# Single and grouped replacements in a three-helix binder against an MmcQ/YjbR family protein

The target was a bacterial protein of the MmcQ/YjbR family, predicted to bind DNA.

Target sequence: MTRDSGSSRSDPSGDPNTEQPSADDPLVRLRALCTALPEVTERPSHGEPTWFVRDRKVFVMYADHHHDDRLGFWAAAPEGVQQLLVEAEPGGFYRPPYVGHRGWLGVYLDVDVDWDRVAEIVTDAYRQIAPKRLVAELDRRESESRQDREVGTQ

Starting binder sequence: SIAELERILWDLEYLIYDLIYLLRKTKDPEARRRIRKLLKEALDEYIYYFYEYFRYRWRNGDDDDDEDAEREYRQFERAMREYYRYLQ

Computed backbone of the complex, before any changes:
Amino acid sequence: MTRDSGSSRSDPSGDPNTEQPSADDPLVRLRALCTALPEVTERPSHGEPTWFVRDRKVFVMYADHHHDDRLGFWAAAPEGVQQLLVEAEPGGFYRPPYVGHRGWLGVYLDVDVDWDRVAEIVTDAYRQIAPKRLVAELDRRESESRQDREVGTQ
Amino acid sequence: SIAELERILWDLEYLIYDLIYLLRKTKDPEARRRIRKLLKEALDEYIYYFYEYFRYRWRNGDDDDDEDAEREYRQFERAMREYYRYLQ
Repeated sequence: MTRDSGSSRSDPSGDPNTEQPSADDPLVRLRALCTALPEVTERPSHGEPTWFVRDRKVFVMYADHHHDDRLGFWAAAPEGVQQLLVEAEPGGFYRPPYVGHRGWLGVYLDVDVDWDRVAEIVTDAYRQIAPKRLVAELDRRESESRQDREVGTQ
Repeated sequence: SIAELERILWDLEYLIYDLIYLLRKTKDPEARRRIRKLLKEALDEYIYYFYEYFRYRWRNGDDDDDEDAEREYRQFERAMREYYRYLQ
């Protein structure tokens, strides 16, 4: 009996949204989202990768060992968002320890993750923490990116 | 530096949370008294460094921090009210 199901990275059927060899590691993906934002630095805090605005304030913290068997991250969030998401989508969101009383949002990464949504959550965390000048810089970058996509041709 | 104050405050948040968690799980009256004393000391340090942080910002900050500072102060006041209930 022959088995011919193969998986290979060398020649998958080519796809238009082909992704580069993105790491399967959620940490690598989260780091990329955080470090793309203006003046973000990374250093460990309490044994976890942690991202800071201007090397001062934490806005995102990776959370691997604070929940047995769970992987996620904690992010600053706008007022009321933690309660809303935890009540509506408890399979994806939780109230984190240590900072949950401040309205921070816990986000699970050991599930089927919507990374576009994670990008929005990370950006919103940045807006909560960063000074107005940096938020305005971010808004300008996003406006320019949107204009470039609308002008760009296929 | 202000970054050092922010790190101290972040670490004190962790300590205070751990002390409250320990207090909730401890039944022995003598142990509870000792934990409350440590919690009181941690809260006193947090308050001291929070006002040092605010004084530094007020003296050296610019106008683009005003709304963030007010939000931080409200969060601080809410947290302190909650934490002090455990000293009762």

Structures and outcomes alike were computed, not measured: a model generated each interface, and its effect on binding was predicted by scoring that interface.

## Trial 1: E82Y

E82Y, in helix 3 of the binder, was predicted to favor binding to the target, and it became the incumbent. Glu82 had made no steady contact with the target. Tyr82 packed against the target's His101. A plausible reason is that an aromatic ring offers a surface that a histidine can stack or pack against, whereas the smaller, charged glutamate had found no partner there.

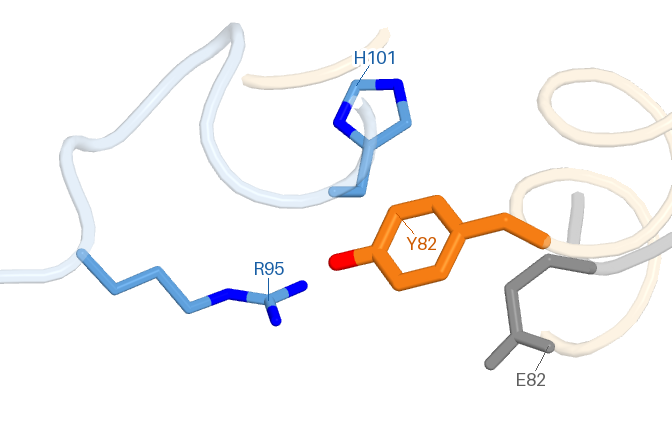
Close-up of E82Y near target residues Arg95 and His101, with the old side chain in gray, the new one in orange and the target's residues in blue. The close-ups each come from a single predicted structure, whose polar contacts are dashed; the discussion ignores those that don't recur across predictions.

## Trial 2: E6Q, Y17K and A79G

With E6Q, Y17K and A79G introduced together into the incumbent, binding was predicted to weaken greatly, and the set was dropped. In helix 1, Glu6 had packed on the target's Arg56 and Lys57 and formed salt bridges with both, while Tyr17 had packed on Pro97 and Tyr98. In helix 3, Ala79 had only brushed His101. The model could not place the altered binder with confidence, so the new contacts cannot be read. Gln6 has no charge with which to form a salt bridge, and Lys17 brings a positive charge to a target surface already rich in them. Either may have contributed, but the trial cannot divide the loss among the three.

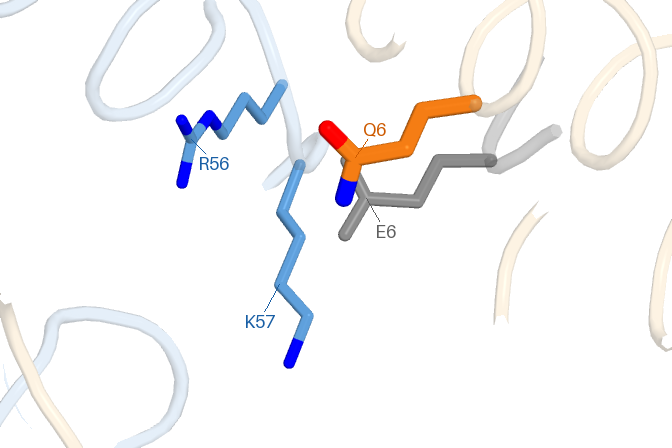
Close-up of E6Q, with target residues Arg56 and Lys57.

## Trial 3: E67D

The predicted effect of E67D on target engagement was comparable to the incumbent, which was kept. Glu67, in helix 3, had packed on the target's Pro131 and Lys132 and hydrogen-bonded to the backbone of Lys132. Asp67 kept that hydrogen bond and the packing on Lys132 but lost the contact with Pro131. The likely reason for so small a change is that both side chains carry the same negative charge and differ only in length.

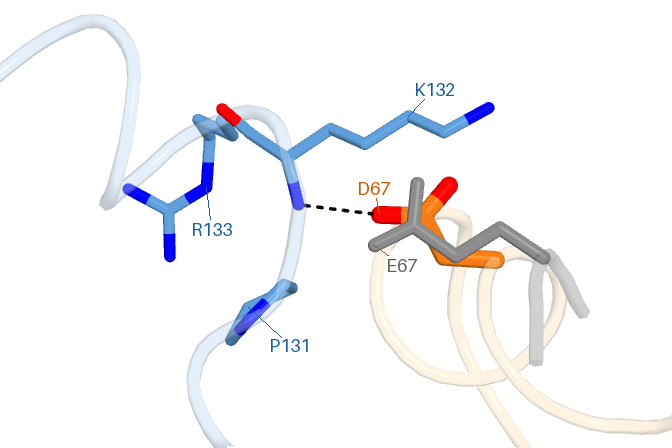
Close-up of E67D, with target residues Pro131, Lys132 and Arg133.

## Trial 4: Y17M

For binding to the target, Y17M was predicted to be beneficial, and it was carried forward. In helix 1, Tyr17 had packed on the target's Pro97 and Tyr98. Met17 kept Tyr98, gave up Pro97 and reached His101 instead. Nearby, the binder's Tyr21 now packed on Tyr98 and hydrogen-bonded to its backbone. Farther off, Glu67 gained a salt bridge with Lys132, while Glu6 lost the one with Lys57. Methionine is nonpolar and flexible, which may let it settle between two aromatic side chains and leave room for Tyr21.

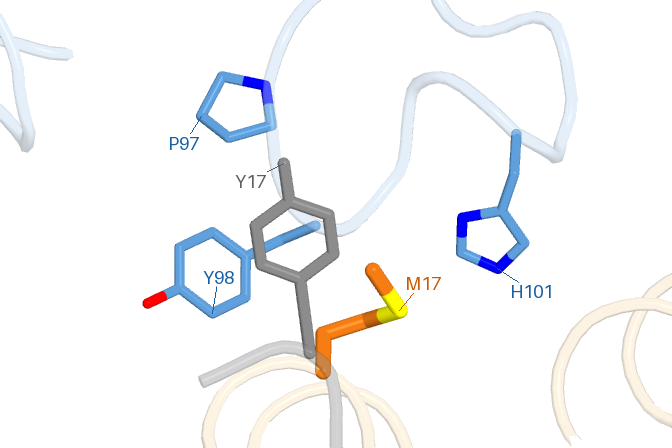
Close-up of Y17M, with target residues Pro97, Tyr98 and His101.

## Trial 5: Y14F

In the event of Y14F, affinity for the target was predicted to increase, and the replacement joined the incumbent. Tyr14, in helix 1, had packed on the target's His46, Met61 and Tyr98 and hydrogen-bonded to His66. Phe14 lost that hydrogen bond but kept the three packing contacts and added Trp74. Removing one hydroxyl group probably suited a largely nonpolar, aromatic pocket better than the hydrogen bond did. Charged contacts also shifted: Glu6 regained its salt bridge with Lys57 and Asp62 formed one with Arg54, while Glu67 lost its salt bridge with Lys132.

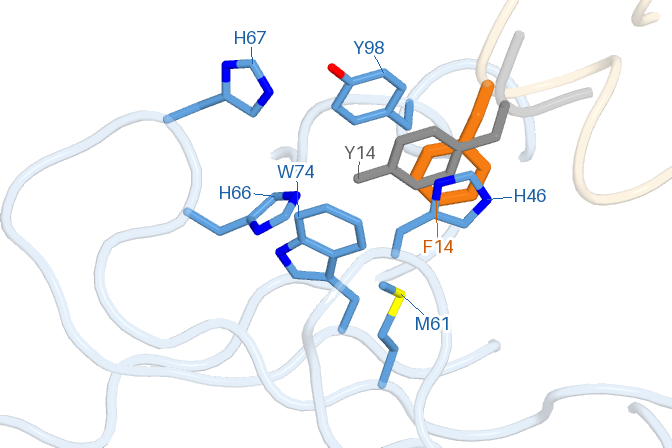
Close-up of Y14F, with target residues His46, Met61, His66, His67, Trp74 and Tyr98.

## Trial 6: D64Y, R71S and A79D

D64Y, R71S and A79D, introduced together, were predicted to favor binding to the target, and all three were carried forward. Asp64, in the loop between helices 2 and 3, had formed salt bridges with the target's Arg54 and Arg133. Tyr64 instead packed on Arg56, Lys57, Ala130 and Pro131 and hydrogen-bonded to the backbone of Ile129. In helix 3, Arg71 had hydrogen-bonded to the backbone of Gln128, and Ser71 made no steady contact. Also in helix 3, Ala79 had made none, whereas Asp79 packed on Arg102 and formed a salt bridge with it. The broad contacts of Tyr64 and the new charge pair at Asp79 both look favorable, but the trial does not separate them.

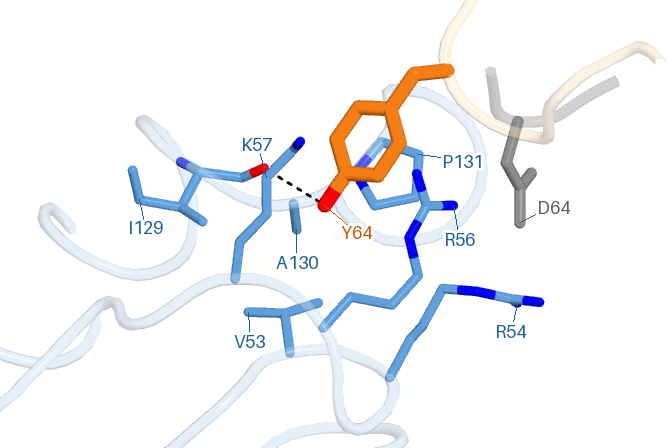
Close-up of D64Y, with target residues Val53, Arg54, Arg56, Lys57, Ile129, Ala130 and Pro131.

## Trial 7: A3E, D11W and F14W

If A3E, D11W and F14W were introduced together into the binder, binding to the target was predicted to weaken, so the incumbent stood. All three positions lie in helix 1. Residue 3 was marginal before and after, merely grazing the target's Asp55 and Arg56. Asp11 had hydrogen-bonded to His46, which Trp11 only packed against. Trp14 kept all the neighbors of Phe14: His46, Met61, Trp74 and Tyr98. The lost hydrogen bond, or the strain of fitting a larger ring, may have mattered, but the contacts do not settle which.

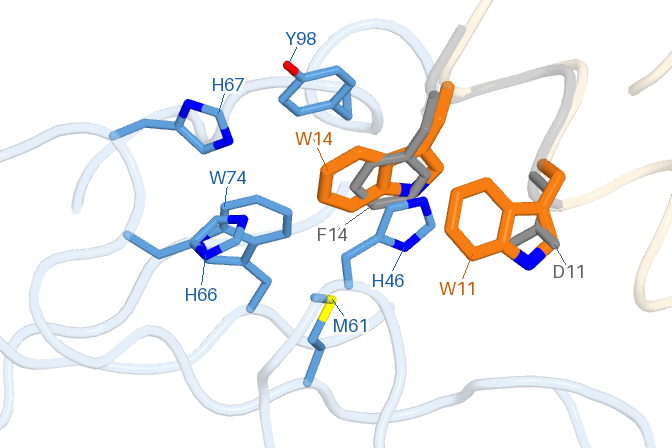
Close-up of F14W and D11W, with target residues His46, Met61, His66, His67, Trp74 and Tyr98.

## Trial 8: D62E

The predicted effect of D62E on target engagement was reduced relative to the incumbent, which was retained. Asp62, in the loop, had formed a salt bridge with the target's Arg56. Glu62 made no steady contact. The neighboring loop residues suffered too, as Asp63 no longer packed on Arg54 and Tyr64 no longer packed on Arg56 or Lys57. The charge was unchanged, so the extra length of glutamate was probably what this loop could not easily absorb.

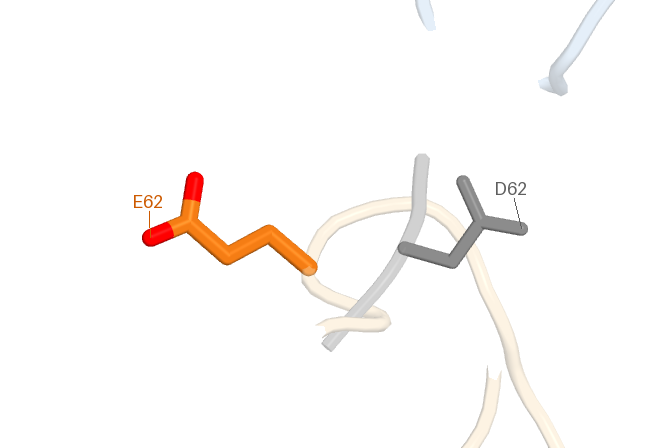
Close-up of D62E, with the old binder laid onto the new pose and no target residue close enough to be drawn.

## Trial 9: Y64L

For binding to the target, Y64L was predicted to be harmful, and it was not kept. In the loop, Tyr64 had packed on the target's Arg56, Lys57, Ala130 and Pro131 and hydrogen-bonded to the backbone of Ile129. Leu64 made no steady contact at all, and Asp63 stopped packing on Arg54. Leucine has neither an aromatic ring nor a polar group, so it could replace neither the broad packing nor the hydrogen bond, which probably explains the loss.

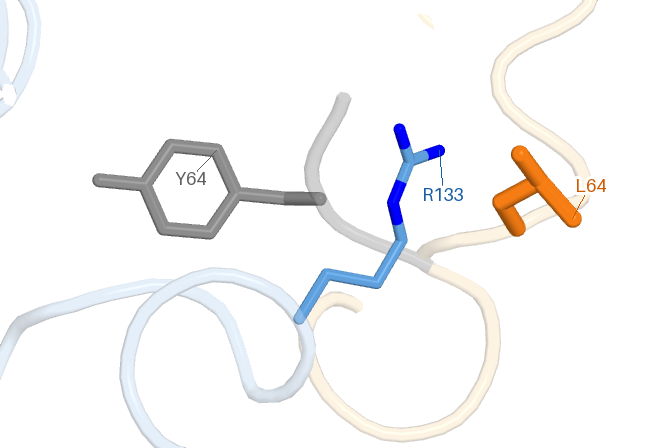
Close-up of Y64L, with the old binder laid onto the new pose and target residue Arg133 shown.

## Trial 10: F14I

In the event of F14I, affinity for the target was predicted to decrease sharply, and the incumbent was unchanged. Phe14, in helix 1, had packed on the target's His46, Met61, Trp74 and Tyr98. Ile14 held on to His46 and Tyr98 only. Asp11 also lost its hydrogen bond to His46, while Arg7 came to pack on Arg43. Isoleucine is nonpolar but smaller than phenylalanine and not aromatic, so it probably left part of the pocket unfilled.

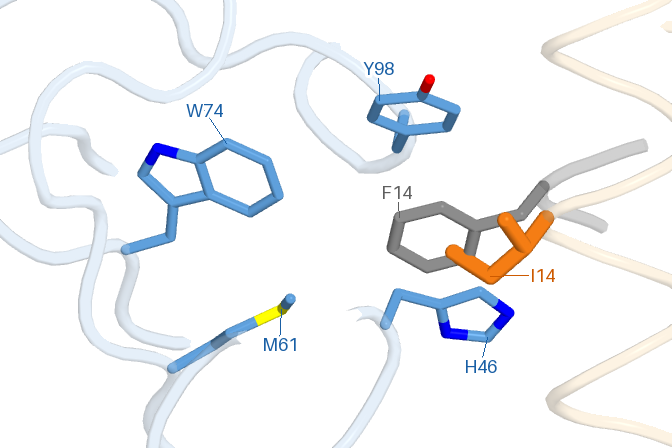
Close-up of F14I, with target residues His46, Met61, Trp74 and Tyr98.

## Trial 11: D65E

D65E, in the loop, was predicted to disfavor binding to the target, and the incumbent stayed in place. Asp65 had formed a salt bridge with the target's Lys132. Glu65 kept it and packed on the same lysine, so the contacts at this position do not explain the result. The losses lay nearby: Asp68 gave up its own salt bridge with Lys132, and Asp63 its packing on Arg54. The longer side chain may have displaced these neighbors.

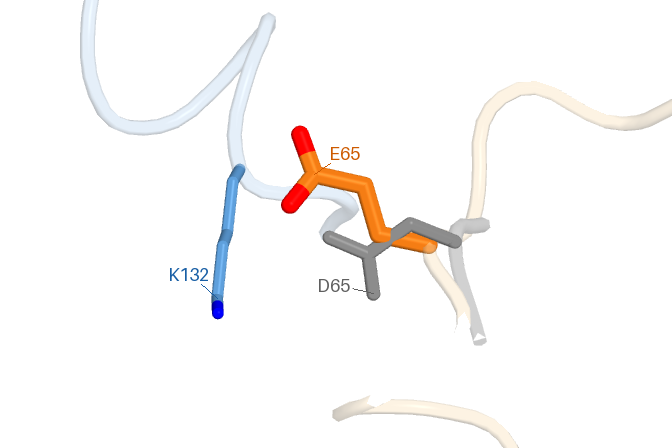
Close-up of D65E, with target residue Lys132.

## Trial 12: F14N

If F14N were introduced into the binder, binding to the target was predicted to weaken greatly, and it was set aside. Phe14 had filled the space among the target's His46, Met61, Trp74 and Tyr98. With Asn14 the model gave no reliable placement, so no new contacts can be described. Asparagine is small and polar, a probable mismatch for a pocket that had held a nonpolar ring.

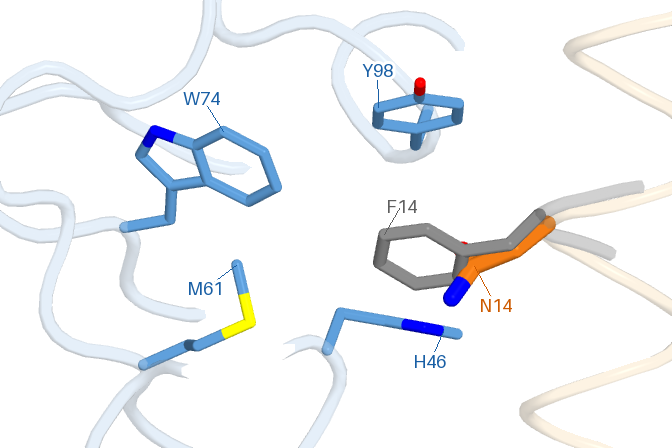
Close-up of F14N, with target residues His46, Met61, Trp74 and Tyr98.

## Trial 13: Y64H

The predicted effect of Y64H on target engagement was reduced relative to the incumbent, which was kept. Of the contacts Tyr64 had made in the loop, His64 preserved only the packing on the target's Pro131. Those with Arg56, Lys57 and Ala130 disappeared, as did the hydrogen bond to the backbone of Ile129. Elsewhere, Trp10 gained packing on Trp104, but Asp68 lost its salt bridge with Lys132. Histidine is aromatic but smaller than tyrosine, which probably limited its reach.

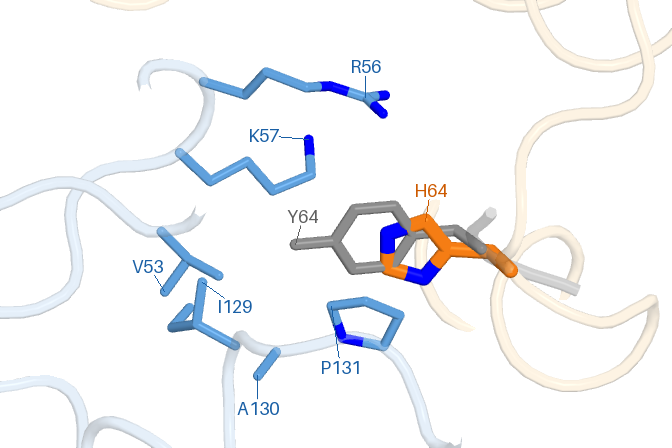
Close-up of Y64H, with target residues Val53, Arg56, Lys57, Ile129, Ala130 and Pro131.

## Trial 14: F14Y, M17L and Y46E

For binding to the target, F14Y, M17L and Y46E together were predicted to be very harmful, and none was kept. In helix 1, Tyr14 recovered the hydrogen bond to the target's His66 but lost the packing on Trp74, and Leu17 touched the same Tyr98 and His101 as Met17. In helix 2, Tyr46 had merely grazed Arg102, and Glu46 made no steady contact. Tyr21 lost both its packing on Tyr98 and its hydrogen bond to that residue's backbone. The return of a hydroxyl group at position 14 fits the result of Y14F, but the size of this drop cannot be assigned to any one replacement.

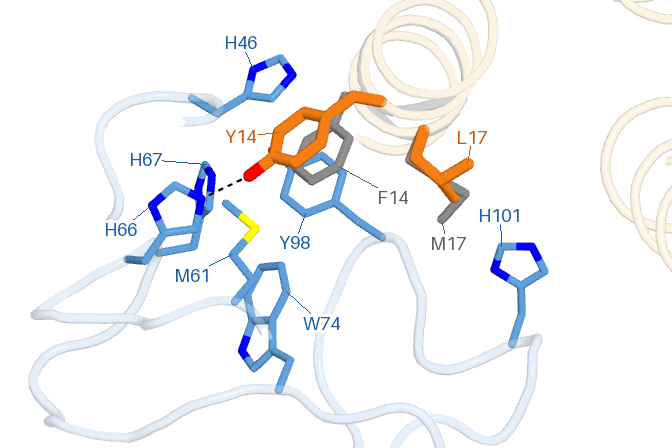
Close-up of F14Y and M17L, with target residues His46, Met61, His66, His67, Trp74, Tyr98 and His101.

## Trial 15: F14R, Y64P and D79G

In the event of F14R, Y64P and D79G together, affinity for the target was predicted to decrease greatly, and the incumbent remained. The set removed Phe14 from its pocket, Tyr64 from its contacts in the loop, and Asp79 from its salt bridge with the target's Arg102. The model could not position the result confidently. Arg14 would bring a positive charge to a pocket that had held a nonpolar ring, a likely problem, though the three effects cannot be told apart.

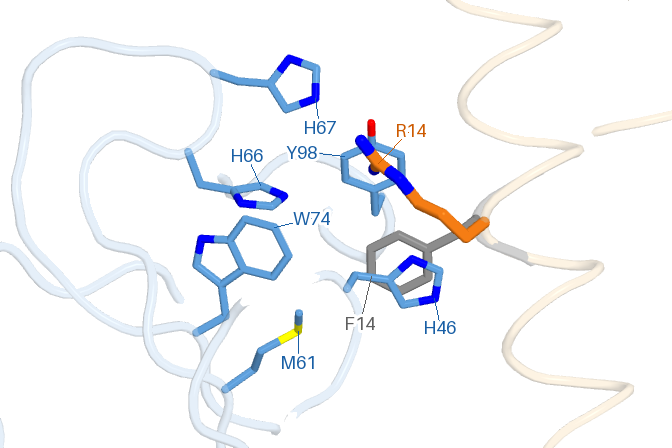
Close-up of F14R, with the variant laid onto the earlier design's pose and target residues His46, Met61, His66, His67, Trp74 and Tyr98 shown.

## Trial 16: E6D, Y64L and Y82E

E6D, Y64L and Y82E, taken together, were predicted to disfavor binding to the target strongly, and they were not adopted. Asp6 kept every contact of Glu6, namely packing on the target's Arg56 and salt bridges with Arg56 and Lys57. Leu64 lost the contacts of Tyr64, leaving only a hydrogen bond from its own backbone to Arg54. Glu82 gave up the packing of Tyr82 on His101. Losing two aromatic side chains at once probably hurt, in keeping with the separate trials of Y64L and E82Y, but the shares remain unknown.

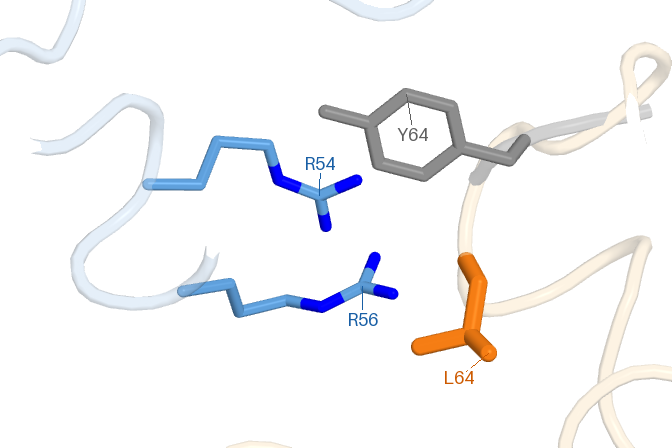
Close-up of Y64L, with the old binder laid onto the new pose and target residues Arg54 and Arg56 shown.

## The final design

The overall best design was the incumbent left by trial 6. It carries E82Y, Y17M, Y14F, D64Y, R71S and A79D, and was predicted to bind far better than the starting design.

Final binder sequence: SIAELERILWDLEFLIMDLIYLLRKTKDPEARRRIRKLLKEALDEYIYYFYEYFRYRWRNGDDYDDEDAESEYRQFERDMRYYYRYLQ

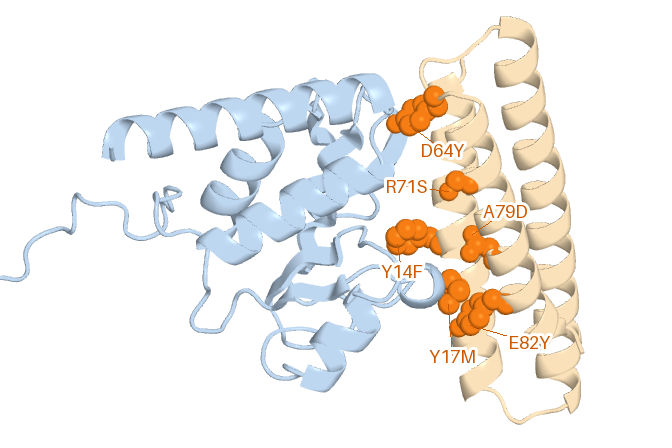
The whole final complex, with the target in pale blue, the binder in pale orange and the side chains that differ from the start as orange spheres.

## What this target wants from a binder

The predictions favor a nonpolar aromatic side chain at position 14, set among the target's His46, Met61, Trp74 and Tyr98. Phenylalanine did better than tyrosine, and isoleucine and asparagine each fared far worse. Tryptophan and arginine appeared only in losing groups, so their own effects are less certain.

In the loop, tyrosine is favored at position 64, where it covers Arg56, Lys57, Ala130 and Pro131. Leucine and histidine were each worse, while its advantage over the original aspartate was seen only alongside other replacements. Methionine is favored over tyrosine at position 17, beside Tyr98 and His101, and tyrosine over glutamate at position 82, against His101.

Around these contacts, the target's arginines and lysines call for acidic partners. Length matters at positions 62 and 65, where aspartate was favored over glutamate, but hardly at position 67, where the two were about equal. Glu6 and Asp79 form sensible charge pairs with Arg56 and Lys57, and with Arg102, although neither was tested alone.

What the predictions advise against is a polar or undersized side chain in the pocket at position 14, the loss of the tyrosine at position 64, and longer acids at positions 62 and 65. Adding positive charge to the binder's face also looks unwise on chemical grounds, but it was tried only within groups.